Designing a minibinder against V-type proton ATPase subunit d 1

The starting design is an 85-residue minibinder that lays an N-terminal loop and two helices against a largely helical surface of V-type proton ATPase subunit d 1, from Osteoglossocephalai. All structures and binding effects here come from computation, and none has been measured.

Target sequence: MPIFSELYFNVDNGYLEGLVRGFKAGILSQGDYLNLVQCETLEDLKLHLQSTDYGSFLANEASPLTVSVIDDKLKEKMVVEFRHMRNQSYEPLASFMDFITVFYAYVKLKEQECRNIVWIAECIAQRHRAKIDNYIPIF

Starting binder: MKRLRKLFGLDEKTLEEIIEILEDIGNQIIRQMLESVERSTKGKSPKVRKKAMKEARKKVKQQRKQQKIVKKLFRKDQKELKKRR

In silico complex, binder last:
């Protein structure tokens, strides 16, 4: 069971609920994963990821793409997102404990999502299609 | 698949940056909480102001403890991943 589901149980203010909903909307859906596992090349994967919250994160990378490049850019994008959160203005909210818990959960969910993308990318690159759908579901 | 377990993971430098981001945000929230209590009790009796600030400081102490717990969870998770290689 995803740790994020357990943390939702105790969320109790409007700002934090909005933050959690924003994080959830940025997480890849089951439909997104069905599209990703059908990719035949890493260039196909790049194209499908462009329709997600990842956008054009691979746009400036030289062809041919490699799993190593995708891995590096996924880590970079995750860190940039977290830096963005530091620069946001935070109201004196009801509970820092709830924010800390949600932040931890979000980091863990994004880490697993990135592992899923790298798993799919490696299966594509190695033409190991029998196990391409063996990623760990988030939801 | 052993190779995939190595490809994506937070390295020590990245984890430290995430923890620093957490601390920066947490300190900002705590500072604003204390300032908000001081503003909301301005003009009230010294006894009311003292009680309100005492309650706010209790909340700050609890939130600092939670921050330490989450930091330990981040570091424990990294250690667990390395053990399963």
């Amino acid at each position: 069971m995803p740790i994020f589901s357990e943390l939702y149980f105790n969320v109790d203010n409007g700002y934090l609920e909005g933050l959690v909903r924003g994080f959830k909307a940025g997480i890849l859906s089951q439909g997104d994963y069905l599209n990703l596992v059908q990719c035949e090349t890493l260039e196909d994967l790049k194209l499908h990821l462009q329709s997600t919250d990842y956008g054009s994160f691979l746009a400036n990378e030289a062809s041919p793409l490699t799993v190593s490049v995708i891995d590096d850019k996924l880590k970079e994008k995750m860190v940039v997102e977290f830096r963005h959160m530091r620069n946001q203005s935070y109201e004196p909210l009801a509970s820092f404990m709830d924010f800390i818990t949600v932040f931890y959960a979000y980091v863990k969910l994004k880490e697993q999502e990135c592992r899923n993308i790298v798993w799919i990318a490696e299966c594509i690159a190695q033409r190991h299609r029998a196990k391409i759908d063996n990623y760990i579901p988030i939801f | 698949m052993k190779r995939l377990r190595k490809l994506f993971g937070l390295d020590e430098k990245t984890l430290e940056e995430i923890i620093e981001i957490l601390e920066d945000i947490g300190n900002q929230i705590i500072r604003q909480m204390l300032e908000s209590v001081e503003r909301s009790t301005k003009g009230k009796s010294p006894k009311v102001r003292k009680k309100a600030m005492k309650e706010a400081r209790k909340k700050v102490k609890q939130q600092r403890k939670q921050q330490k717990i989450v930091k330990k969870l981040f570091r424990k998770d990294q250690k667990e991943l390395k053990k399963r290689r």

The binder's loop rests near target M78, V118 and W119. Helix 1 runs along target F82, R86, Y90 and F99, while helix 2 covers target F96, I100 and Y104. Salt bridges join binder D11, E17 and D77 to target K75, R83 and K108, respectively. This design is the first running best.

Trial 1. Up, down or flat: where does predicted binding go with I25F, G26M, F74L and D77F together? Result: Down. Binder M26 reaches target F96 and I100, but F25 loses the contact isoleucine made with target M85, and L74 merely keeps its predecessor's partners. Binder F77 lies against target K108 and E111, giving up aspartate's salt bridge to K108 and hydrogen bond to target Y104. Those polar losses may matter, though no single substitution can be blamed.

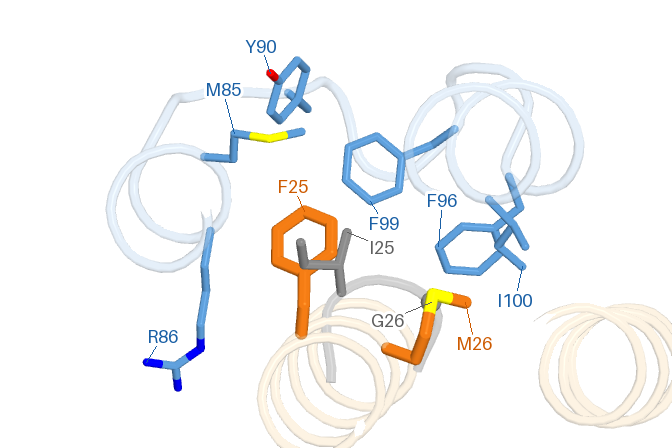
I25F and G26M near target M85, R86, Y90, F96, F99 and I100, with old side chains gray, new ones orange and target residues blue. Only one of the repeated predictions is pictured each time, with dashes for its possible hydrogen bonds; a bond that most other predictions lack is treated as absent in the text.

Trial 2. Can you tell whether S36V gains or loses predicted affinity relative to the running best? Result: Neither. The binder's serine only grazes target P92, and valine settles against it. A nonpolar side chain suits proline's ring, but this contact seems too peripheral to count, and S36 stays.

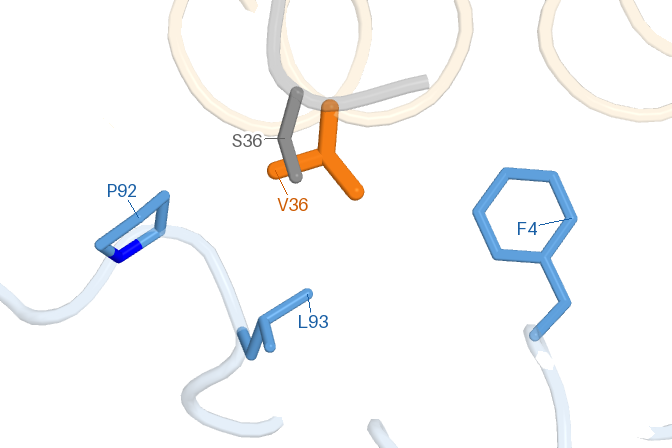
S36V beside target P92 and L93.

Trial 3. What happens to modelled affinity when L10N, I18M, I25M and L73V enter the binder? Result: It falls sharply. The variant cannot be placed reliably, so only the old contacts can guide us. Binder L10 touched target M78 and E111, I18 and I25 covered the aromatic-rich stretch around target F82 and F99, and L73 met target Y104. Disturbing so much hydrophobic packing at once plausibly unsettles the fit.

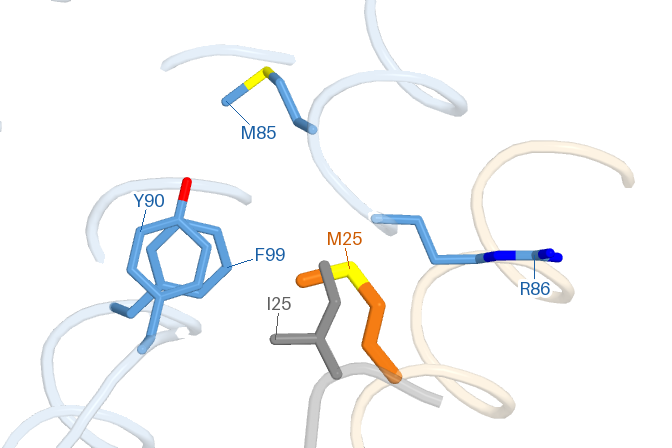
I25M with target M85, R86, Y90 and F99.

Trial 4. Do L4F, L7E, I25W and G26Y make the binder stickier in the prediction? Result: No, less sticky. Binder F4 keeps leucine's partners, but E7 trades a nonpolar contact with target V118 for a place near the like-charged target D71. Binder W25 touches target F103 instead of F99, and Y26 finds no lasting partner. Charge repulsion and awkward bulk are both possible causes.

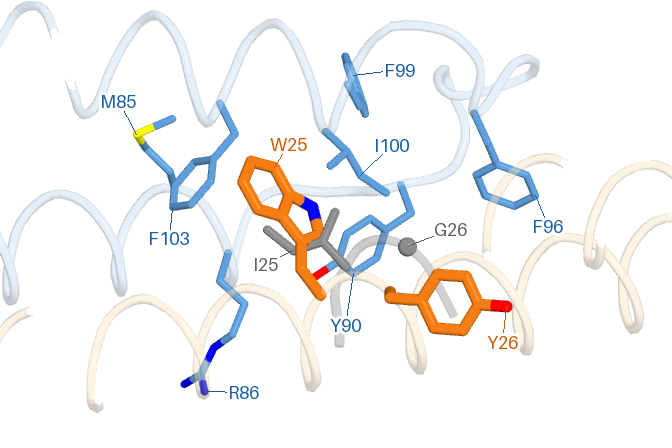
I25W and G26Y among target M85, R86, Y90, F96, F99 and F103.

Trial 5. Is L4H likely to harm binding? Result: No, it is predicted to be neutral. Histidine keeps leucine's contact with target W119 and loses the one with target E122, while the binder's loop gains backbone hydrogen bonds to target E111 and R115. These changes may offset each other, and the starting design remains the running best.

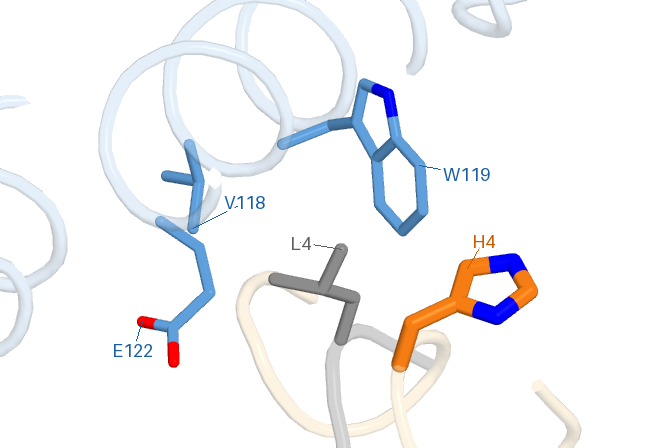
L4H near target V118, W119 and E122.

Trial 6. Does E17Y send computed binding up, down or nowhere? Result: It stays flat. The binder's glutamate formed a salt bridge with target R83. Tyrosine hydrogen-bonds to the same arginine and leans on target V79, apparently an even trade, so E17 stays.

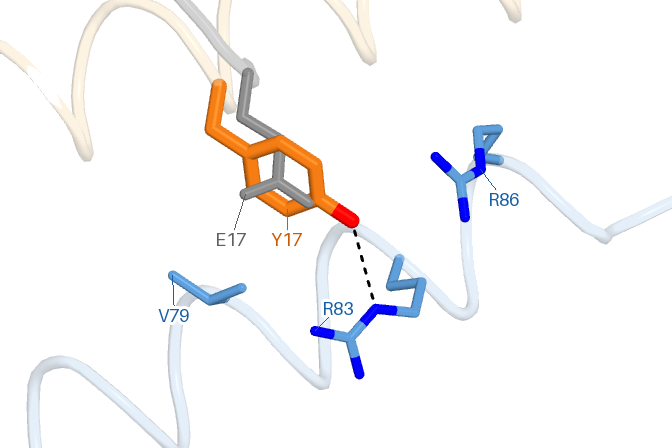
E17Y with target V79, R83 and R86.

Trial 7. Would you expect L73A to gain or lose affinity? Result: Neither gain nor loss is predicted. Alanine still touches target Y104, as leucine did, which suggests that the longer side chain adds little here. The substitution is not carried forward.

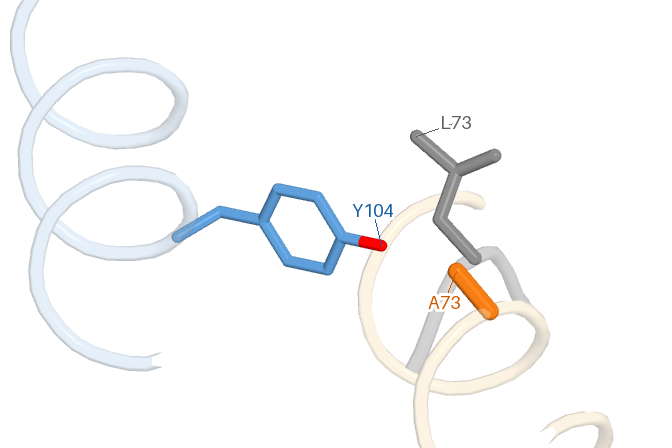
L73A next to target Y104.

Trial 8. What becomes of predicted affinity with F8L, Q63I, Q67R and D77V? Result: It drops steeply. No dependable bound structure emerges. Binder F8 had nestled among target L74, K75, M78, C114, V118 and their neighbours, Q63 met target F96, and Q67 had no regular partner. Valine at 77 cannot reproduce aspartate's polar bonds to target Y104 and K108, a possible cost that cannot be separated from the other changes.

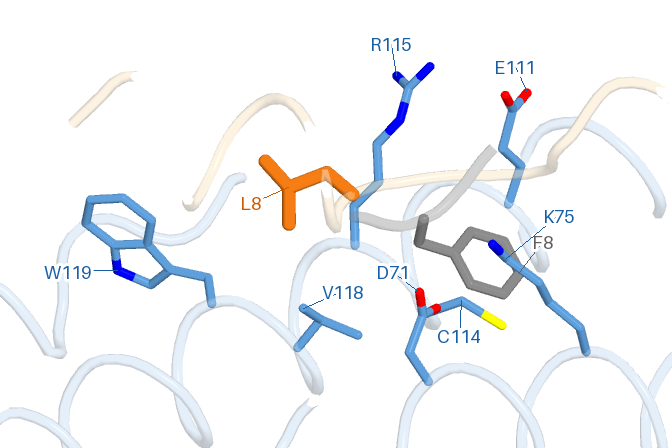
F8L amid target K75, E111, C114, R115 and V118.

Trial 9. Does F8N alone make the modelled binder stickier? Result: No, about equally sticky. Asparagine gives up the ring's extensive packing and only brushes target E111 and R115. Binder L10 gains a backbone hydrogen bond to target E111, and binder E17 reaches target V79, but the contacts do not really explain the tolerance. F8 stays, although losing its ring seems insufficient to account for trial 8.

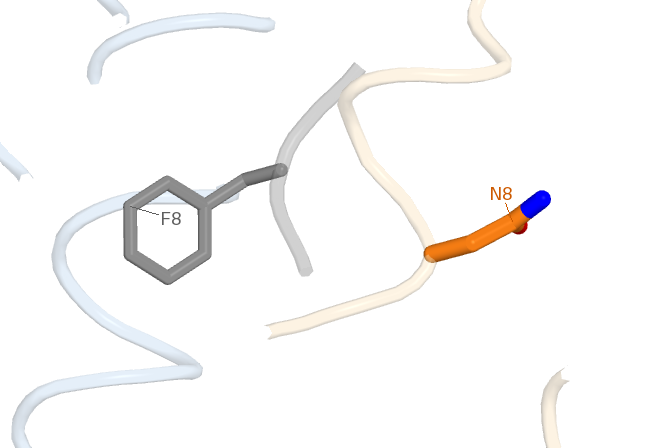
F8N, with the old binder laid onto the new pose and no target residue close enough to draw.

Trial 10. Are L4K, F8E, D24N and G26K likely to be harmful? Result: Yes, the prediction is far worse. There is no trustworthy pose to inspect. Charges replace binder L4, which met target W119, and F8, which sat near target E111 in partly nonpolar surroundings. Binder position 24 loses its negative charge beside target R86, and the previously unengaged position 26 gains a long, charged side chain. Poorly matched charges are a reasonable suspicion, but the culprit is unknown.

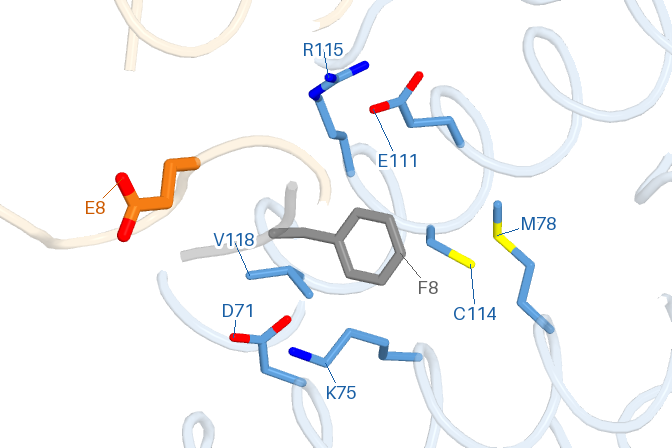
F8E, laid onto the earlier design's pose, near target D71, K75, M78, E111 and R115.

Trial 11. Up, down or flat: how does G26S affect predicted binding? Result: Up. Glycine made no consistent contact, whereas serine touches target F96. Binder Q66 also gains a hydrogen bond to target T101, though binder Q28 loses its bond to the backbone of target Y90. Serine may fill a small gap and steady the helix; larger residues here appeared only in losing combinations, so their own effects are uncertain. G26S joins the running best.

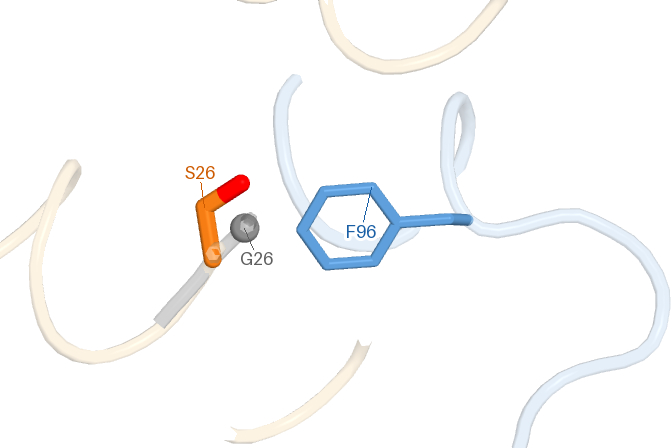
G26S beside target F96.

Trial 12. Relative to the new running best, is I21A predicted to gain or lose affinity? Result: It gains. Isoleucine lay against target F82, R83 and R86; alanine keeps F82 and R86 and meets target F103. Binder E20 now forms a salt bridge with target R86, although binder D77 loses its hydrogen bond to target Y104 and approaches the like-charged target E111. Perhaps the smaller, helix-favoring residue lets helix 1 seat better. I21A is carried forward.

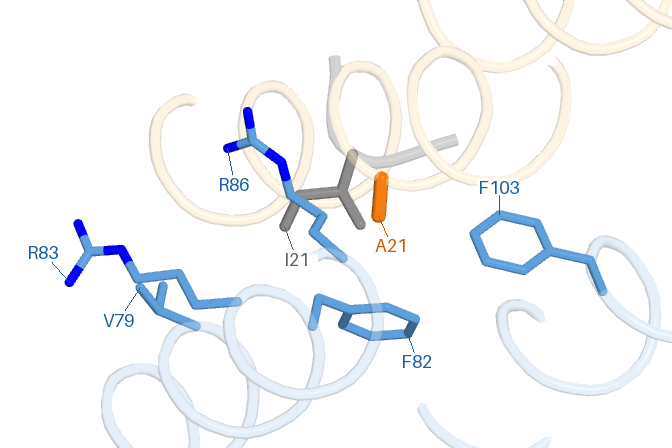
I21A with target V79, F82, R83, R86 and F103.

Trial 13. What happens to computed affinity when R5F is introduced? Result: It rises. The binder's arginine had no settled partner, but phenylalanine lies against target W119, E122, C123, Q126 and H128. The loop rearranges: binder L4 leaves target W119 and E122, binder R3 forms a salt bridge with E122, and binder K6 reaches target V67. A broad aromatic ring probably suits this patch of ring and sulfur-bearing side chains. R5F enters the running best.

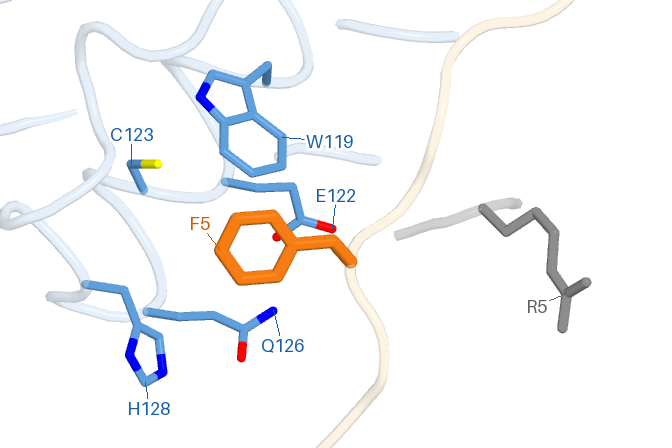
R5F, with the old binder laid onto the new pose, near target W119, E122, C123, Q126 and H128.

Trial 14. Should we expect K13Y to make the binder stickier? Result: No, it is predicted to be much less sticky. Binder K13 sat near the like-charged target R83, so removing its charge might seem helpful. Yet the tyrosine variant yields no convincing placement, and the old contacts do not explain why. K13 stays.

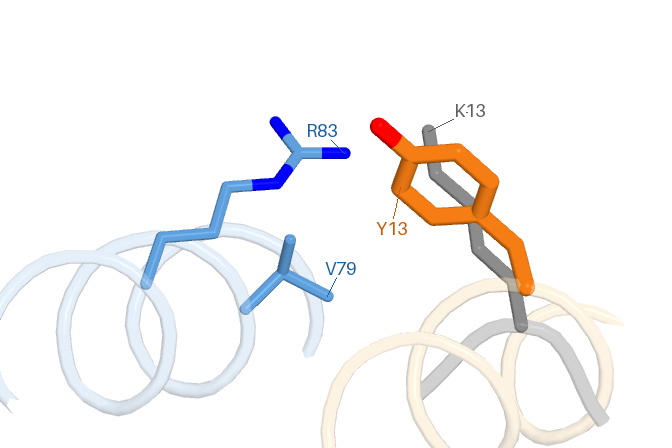
K13Y, laid onto the earlier design's pose, beside target V79 and R83.

Trial 15. Is Q66M likely to hurt binding? Result: No, the modelled effect is neutral. Methionine touches target I100 just as glutamine did, so a more hydrophobic side chain seems to offer little here. New contacts from binder L7 to target R115 and binder T14 to target M78 bring no evident benefit, and Q66 stays.

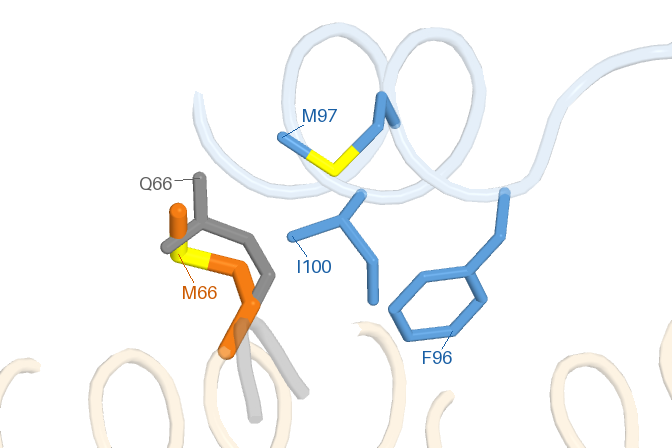
Q66M near target F96, M97 and I100.

Trial 16. Which way does predicted binding move with Q63M, L73Q, F74L and L81E: up, down or flat? Result: Up. Binder M63 keeps the contact with target F96, and Q73 keeps the one with target Y104. Binder L74 retains target Y104 and V107 but loses F103, while E81 just reaches target R115, where leucine had no partner. Methionine against an aromatic ring and glutamate near arginine both make chemical sense, but neither can be credited alone, and F74L also appeared in the losing combination of trial 1. All four substitutions are kept.

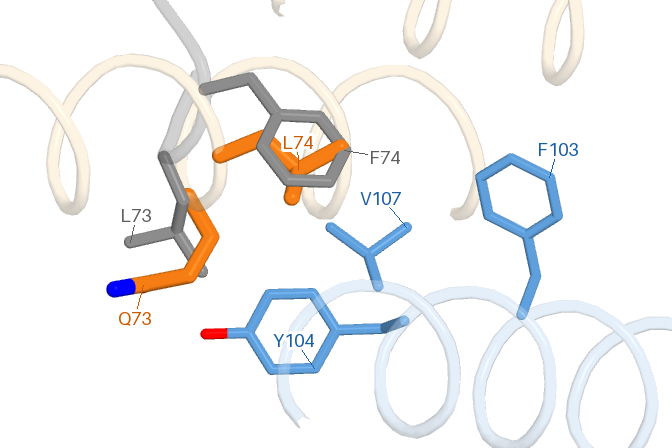
F74L and L73Q with target F103, Y104 and V107.

The best design overall carries R5F, I21A, G26S, Q63M, L73Q, F74L and L81E. Its predicted binding is far better than the starting design's, and its interface is modelled with confidence.

Final binder: MKRLFKLFGLDEKTLEEIIEALEDISNQIIRQMLESVERSTKGKSPKVRKKAMKEARKKVKQMRKQQKIVKKQLRKDQKEEKKRR

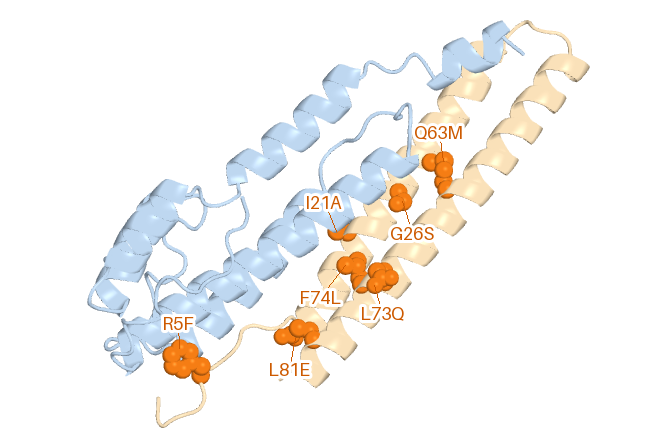
The whole final complex, with the target pale blue, the binder pale orange and side chains that differ from the start as orange spheres.

What, then, does this target want? The predictions favor an aromatic ring at binder position 5, against target W119 and H128, and small side chains at binder 21 and 26, facing target F82 and F96. The best design keeps aliphatic residues at binder 10, 18, 22, 25, 29, 70 and 74 over the nonpolar surface that includes target M78, F82, F99, I100, F103 and V107. Binder F8 is well surrounded but proved replaceable by asparagine, and position 73 appears undemanding.

Around this core, the favored design sets binder E17, E20 and D24 against target R83 and R86, binder D77 against target Y104 and K108, and binder K6 against target D71. Binder Q28 and Q32 hydrogen-bond to the target's backbone at Y90. The predictions argue most directly against tyrosine at binder 13. More tentatively, since these changes came in groups, they discourage replacing I25, putting large side chains at 26, making 77 nonpolar, or placing acids at binder 7 and 8.